Student: The target is the RlpA-like protein double-psi beta-barrel domain-containing protein from Agaricomycetidae.

Target sequence: MVAKVLRGLTFVLSVSFWSTGVLGALEDINEIQSRDVPTPGQPVSGGFATYFSQNGLAGACGQVHADSALIAAMDIAIFSNSLCGQLVRITNTQNQKNVTVAIADECSTCQNAESIDLSLGAFEAIADLEQGTVPIMWTLL

Starting minibinder: SLVKLHQEVKDDFRQMERLIRGGKLPSPADAAKARKIEKKFLKYYKKYSKLENSDDPADRKEMERLLKEMKKLLA

Backbone model:
Amino acid sequence: MVAKVLRGLTFVLSVSFWSTGVLGALEDINEIQSRDVPTPGQPVSGGFATYFSQNGLAGACGQVHADSALIAAMDIAIFSNSLCGQLVRITNTQNQKNVTVAIADECSTCQNAESIDLSLGAFEAIADLEQGTVPIMWTLL
Amino acid sequence: SLVKLHQEVKDDFRQMERLIRGGKLPSPADAAKARKIEKKFLKYYKKYSKLENSDDPADRKEMERLLKEMKKLLA
Repeated sequence: MVAKVLRGLTFVLSVSFWSTGVLGALEDINEIQSRDVPTPGQPVSGGFATYFSQNGLAGACGQVHADSALIAAMDIAIFSNSLCGQLVRITNTQNQKNVTVAIADECSTCQNAESIDLSLGAFEAIADLEQGTVPIMWTLL
Repeated sequence: SLVKLHQEVKDDFRQMERLIRGGKLPSPADAAKARKIEKKFLKYYKKYSKLENSDDPADRKEMERLLKEMKKLLA
């Protein structure tokens, strides 16, 4: 199925590749699985930060990073490869510490779409590892 | 500790996830088995994550039970 632009004029000779009703909702093919990517600069609340180790494994963006690198894995509802390398400012709402990280992976174990899994270095910048999980807000830059 | 067990479970799962996504499993049958395990793991993990922010001792004990089940599943 093609984009809505192919819905074009309802009056084409043969009806074979278009129809007024063929494209269901707007943007239906590419948005069947909605991505809830927030607007840059708009704060996101209700999520939690956790952490992961790289262990020499490449993330969804294709690169291996040291555990000290400031990177994040975004929830699968948000993540797409177009986000790779984009910056996120994350604030721990319990202590107001913040860190800026680059998106480098997707997270299938995140608690919700507003949650972020952080490299060890990034998590340690805003929390003690013994906490395991802390509430956050964040902004896509 | 609970945090340590949690991290061990996540590390094990991350390794499996990379094998599945990278197509590095030896056969289609192994791939199907791994995807079945992945689906079951994520079901348990969703239950775990709903409890993750609770201070209730019963919830903390259930979290430990779920993590142990997930570690067993990935073994």

All structures and binding effects here are computed, not measured.

The binder's F41, in helix 2, only grazes target T109. Is F41V predicted to be favourable for binding?

Tutor: It comes out neutral, so the starting design remains the running best. The pose shifts and V41 makes no lasting contact. The ring probably contributes little.

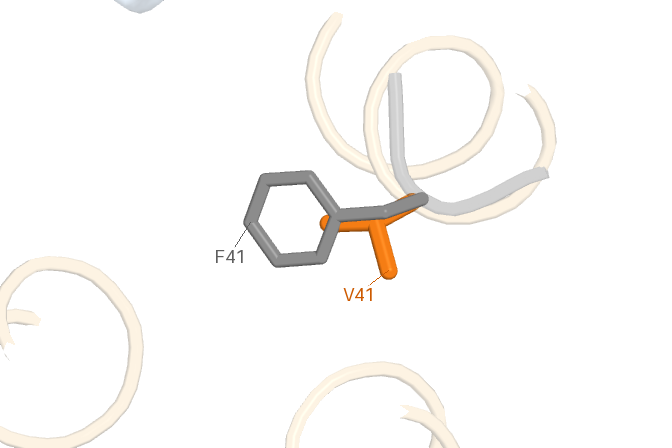
F41V, with the old binder overlaid on the new pose, the old side chain gray and the new orange; target residues would be blue, but none is near enough. Dashes in these pictures mark polar contacts in a single prediction; the discussion ignores those that don't recur across predictions.

Student: Binder V3, in helix 1, rests against target G132. Does the V3T mutant gain or lose predicted affinity?

Tutor: It loses affinity in the prediction. The pose shifts, and T3 lies against target E130, hydrogen bonding to its backbone. Threonine is shaped like valine but polar, so this spot may prefer a nonpolar group.

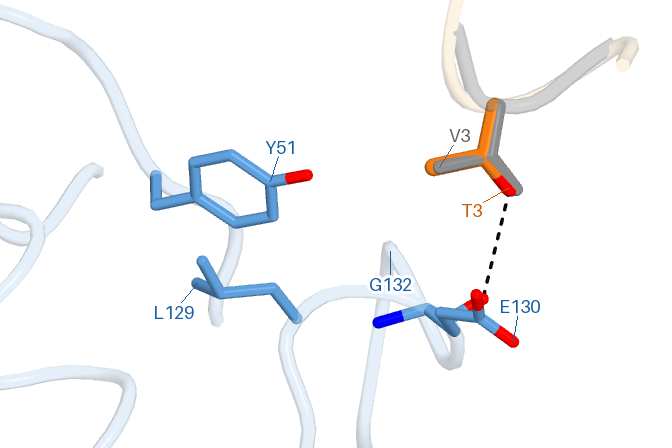
V3T, with the old binder overlaid on the new pose, near target Y51, L129, E130 and G132.

Student: Binder S49, in helix 2, touches target Q111. Is S49Q expected to outperform the running best?

Tutor: No, predicted performance is on par. Q49 hydrogen bonds to the backbone of target T109 and C110, but binder N53 loses its bond to target Q111. The changes may cancel.

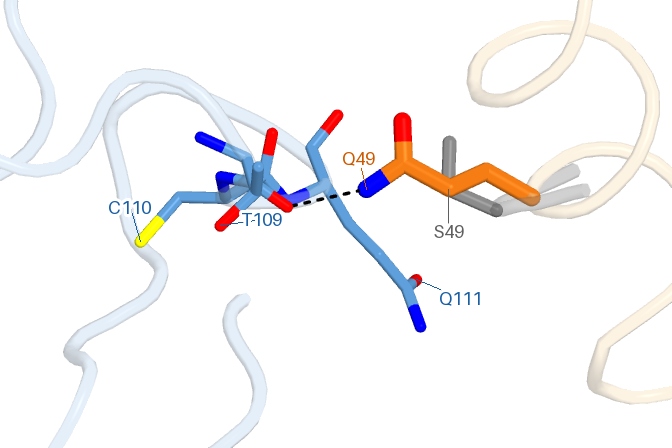
S49Q with target T109, C110 and Q111.

Student: Binder Y45, also in helix 2, leans on target T109. Does Y45H raise predicted binding?

Tutor: It does, and this mutant becomes the running best. H45 still touches target T109 and now hydrogen bonds to its backbone. A ring nitrogen is probably better placed for that than tyrosine's distant hydroxyl. Target Q111 also gains a hydrogen bond with the backbone of binder S49, while losing those with binder E52 and N53.

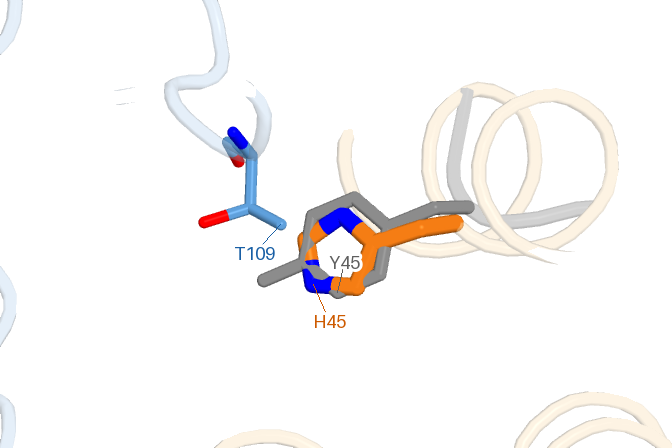
Y45H beside target T109.

Student: Binder R14, in helix 1, lies against target F52 and forms a salt bridge with target D105. Is R14V a favourable change?

Tutor: No, it is predicted to be unfavourable. V14 just brushes target S53, the pose shifts, and binder R18 loses its hydrogen bond to target A58. Valine is likely too short and nonpolar to engage the polar groups here.

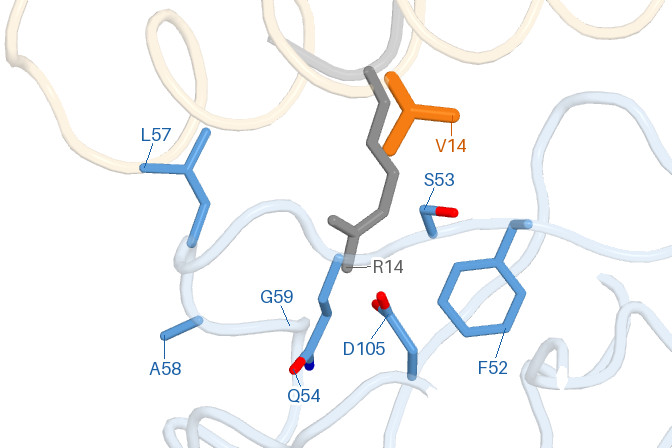
R14V with target F52, S53, Q54, L57 and D105 among the surrounding residues.

Student: Binder K10, in helix 1, hydrogen bonds to the backbone of target Y51 and pairs with target D117. Does K10A gain or lose affinity?

Tutor: It loses a great deal of predicted affinity, and the binder can no longer be placed reliably. Lysine's long, positive side chain reaches both a backbone oxygen and a carboxylate. Alanine can do neither, which suggests that an anchor is gone.

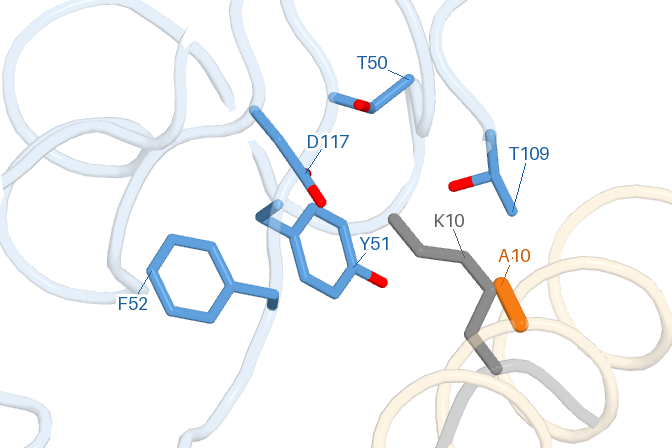
K10A with target T50, Y51, F52, T109 and D117.

Student: Binder V3 touches target G132. Binder R18, in helix 1, touches target L57, hydrogen bonds to the A58 backbone and forms a salt bridge with D105. Does V3A with R18E outperform the running best?

Tutor: No, it is predicted to underperform by a wide margin. A3 only skims target E130 and G132. E18 touches target L57 and G59 but brings a negative charge close to D105. Repulsion is a plausible cause, though the mutations' effects cannot be separated.

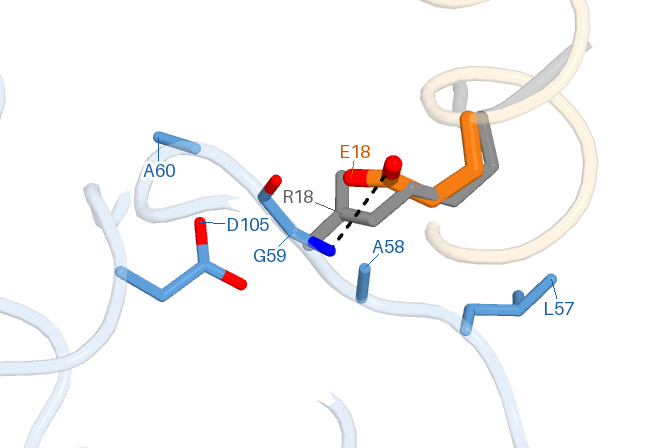
R18E with target L57, A58, G59, A60 and D105.

Student: Binder H45 touches and hydrogen bonds to target T109, and binder N53, in a loop, rests on target F48. Does H45T with N53Y raise binding?

Tutor: It doesn't; predicted binding falls sharply. The pose shifts, T45 touches target T109 without the hydrogen bond, and Y53 finds no stable partner. Either loss could be responsible, and a new salt bridge from binder R14 to target D117 does not compensate.

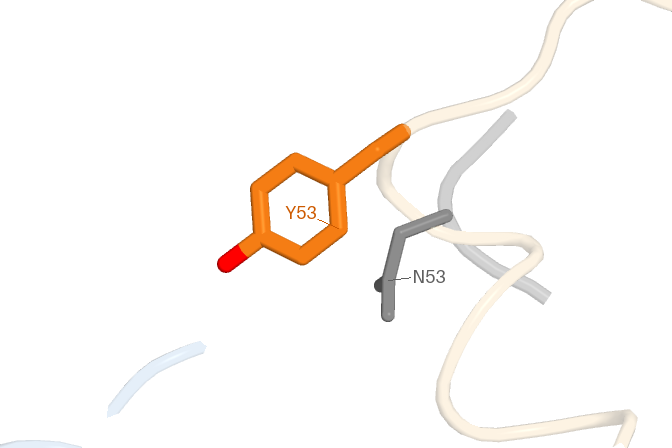
N53Y, with the old binder overlaid on the new pose and no target residue near enough to draw.

Student: Binder H45 still has those contacts with target T109 in the running best. Is H45W favourable?

Tutor: It is predicted to be neutral, so H45 stays. W45 keeps both the packing and the backbone hydrogen bond, while other contacts are exchanged. Tryptophan, like histidine, has a ring NH, which may be what suits this position.

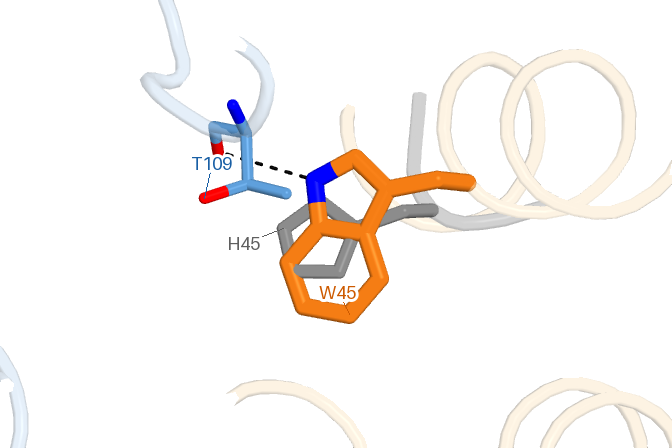
H45W beside target T109.

Student: Binder R18 engages target L57, A58 and D105. Does R18H gain or lose affinity?

Tutor: Neither; predicted affinity is unchanged. H18 keeps only the contact with target L57, so the salt bridge and hydrogen bond appear dispensable. Losing an attraction here may cost less than introducing a repulsion.

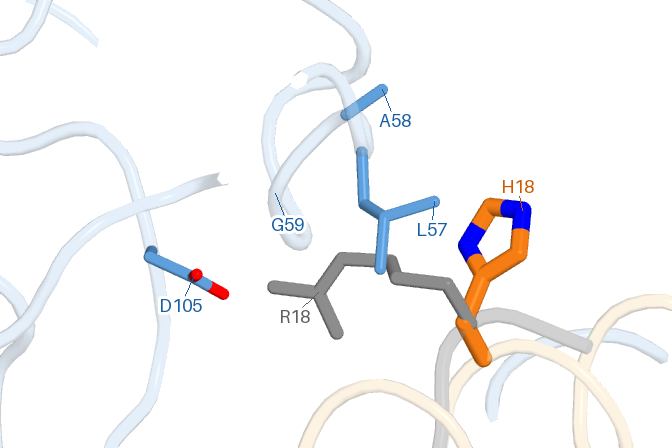
R18H with target L57, A58, G59 and D105.

Student: Binder V3 sits against target G132, and binder R21, in helix 1, touches target E106 and forms salt bridges with it and D105. Does V3P with R21A outperform the running best?

Tutor: No, the prediction puts them level. P3 nestles against target E130 and G132, consistent with a nonpolar preference, while A21 has no lasting contact. Binder H45 loses its hydrogen bond, but binder K10 and D11 gain bonds to target T50 and S53, respectively. Gains may be masking losses.

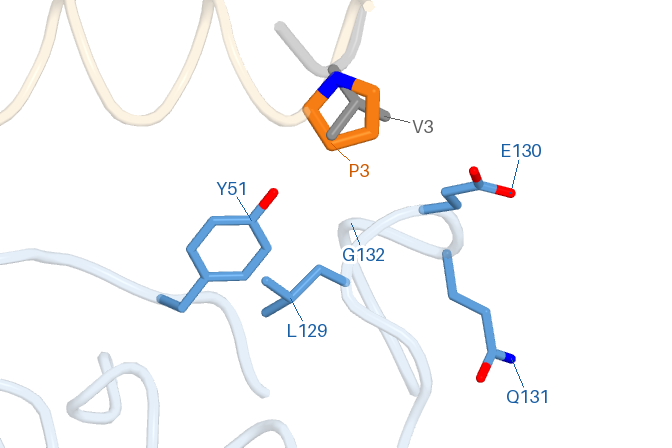
V3P with target Y51, L129, E130, Q131 and G132.

Student: Binder L42, in helix 2, touches target S108. Does L42Y raise binding?

Tutor: It doesn't; it lowers predicted binding. Y42 still meets target S108, but the hydrogen bonds from binder H45 to target T109 and from binder S49 to target Q111 disappear. The larger ring may disturb how helix 2 sits against this loop.

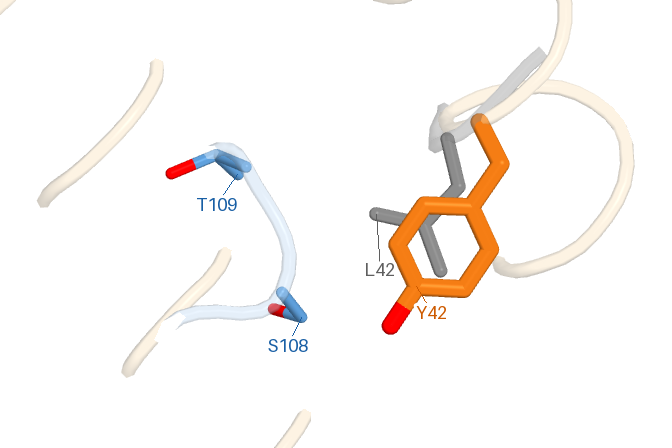
L42Y with target S108 and T109.

Student: Binder K10 holds target Y51 and D117, and binder E52, in helix 2, touches target T133. Is K10F with E52D favourable?

Tutor: No, it is predicted to be strongly unfavourable, and the binder's placement is too uncertain to describe contacts. Phenylalanine has bulk but neither charge nor a side-chain hydrogen bond donor. Given K10A, losing the lysine could be explanation enough, although E52D may contribute.

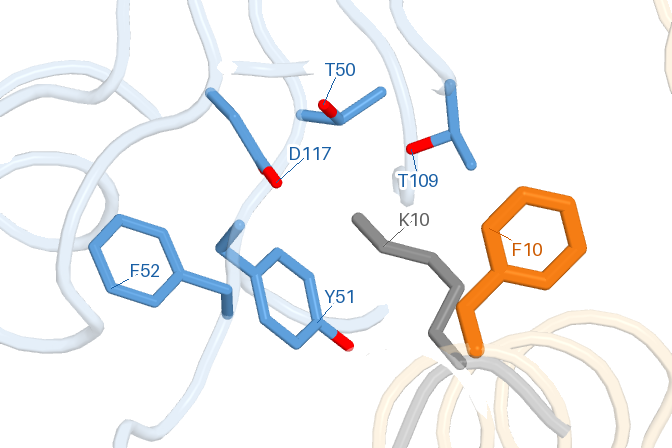
K10F with target T50, Y51, F52, T109 and D117.

Student: Binder R14 contacts target F52 and D105, and binder N53 rests on target F48. Does R14Q with N53Q gain or lose affinity?

Tutor: It gains predicted affinity and becomes the running best, with H45 retained. The pose shifts, Q14 hydrogen bonds to target T109 and D117, and Q53 stays against target F48. Binder K10 now also touches target T109, and binder R18 trades target A58 for S53 and Q54. Glutamine's amide can both donate and accept hydrogen bonds, which may suit position 14, but neither mutation can be credited alone.

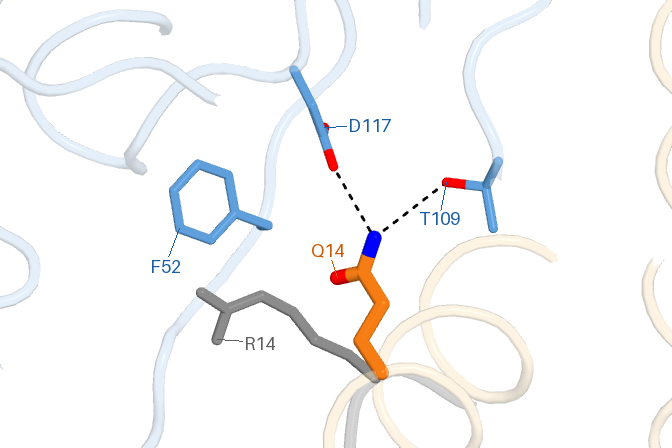
R14Q, with the old binder overlaid on the new pose, near target F52, T109 and D117.

Student: Binder Q14 now bonds to target T109 and D117, and binder L19, in helix 1, touches target L57. Does Q14Y with L19V outperform the running best?

Tutor: No, it is predicted to underperform. Y14 keeps those hydrogen bonds and lies against target F52 and T109, but V19 no longer holds target L57. The pose shifts, undoing the recent contacts of binder K10 and R18. The ring's bulk, valine's shorter reach or both could be responsible.

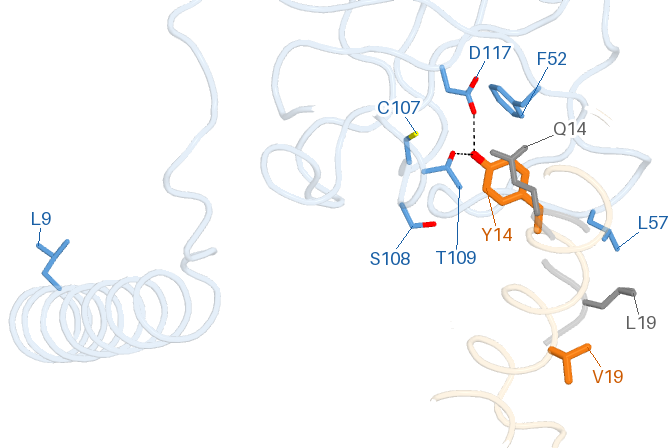
Q14Y and L19V with target residues including F52, L57, T109 and D117.

Student: Binder K10 touches target T109, bonds to the Y51 backbone and pairs with D117. Does K10S raise binding?

Tutor: It doesn't; predicted binding drops steeply, and no dependable placement emerges. Serine can hydrogen bond, but it is short and uncharged. Together with alanine and phenylalanine, it suggests that this site needs lysine's reach and positive charge.

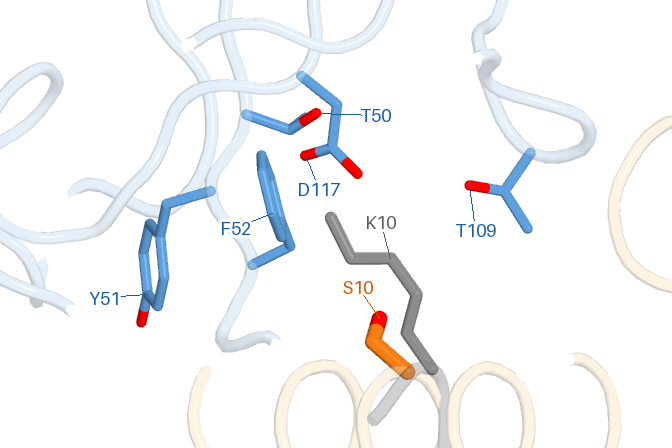
K10S, with the mutant overlaid on the earlier design's pose, near target T50, Y51, F52, T109 and D117.

Student: Binder E17, in helix 1, hydrogen bonds to target S108, and binder Q53 touches target F48. Is E17F with Q53K favourable?

Tutor: No, the prediction is strongly unfavourable. F17 lies against target E106 and S108 without the hydrogen bond, while K53 still touches target F48. The pose shifts, binder Q14 swaps target T109 and D117 for S108, and binder Q7 loses its bond to target Y51. A nonpolar ring may suit this polar patch poorly, but Q53K could share the blame.

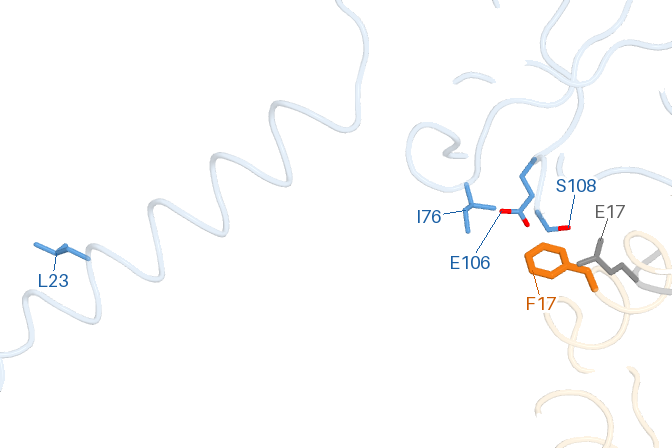
E17F with target L23, I76, E106 and S108.

Student: Which design is best overall?

Tutor: The one carrying R14Q, Y45H and N53Q. It is predicted to bind far better than the starting design, with a confidently modelled interface.

Final sequence: SLVKLHQEVKDDFQQMERLIRGGKLPSPADAAKARKIEKKFLKYHKKYSKLEQSDDPADRKEMERLLKEMKKLLA

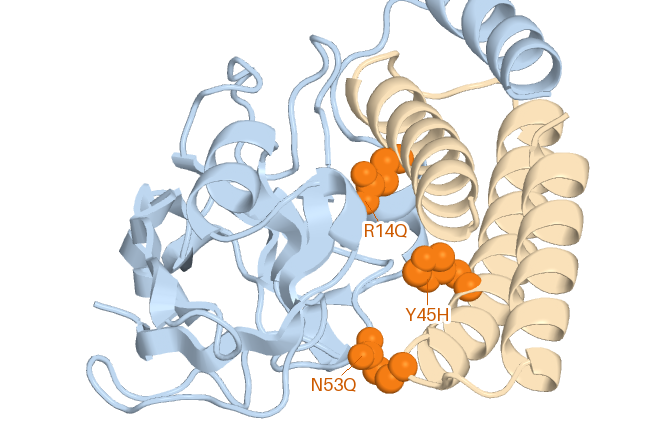
The final complex, with the target pale blue, the binder pale orange and side chains that differ from the start as orange spheres.

Student: What does this target want from a binder?

Tutor: Above all, the predictions favour lysine at binder position 10, reaching target D117 and the Y51 backbone. At binder position 45, they favour a ring that can hydrogen bond to the target T109 backbone: histidine, or about equally tryptophan.

The best design also has glutamine at binder position 14, bonding to target T109 and D117, and at 53, against target F48, though these are supported only as a pair. Binder E17 bonds to target S108, while nonpolar binder V3, L19 and L42 meet target G132, L57 and S108, respectively. Binder position 18 tolerates arginine or histidine against target L57, and the changes at 41 and 49 make little difference.

The predictions argue against replacing binder K10, and against threonine at 3, valine at 14 or tyrosine at 42. Less certainly, because the evidence comes from paired mutations, they disfavour a negative charge at 18 near target D105 and a nonpolar ring at 17.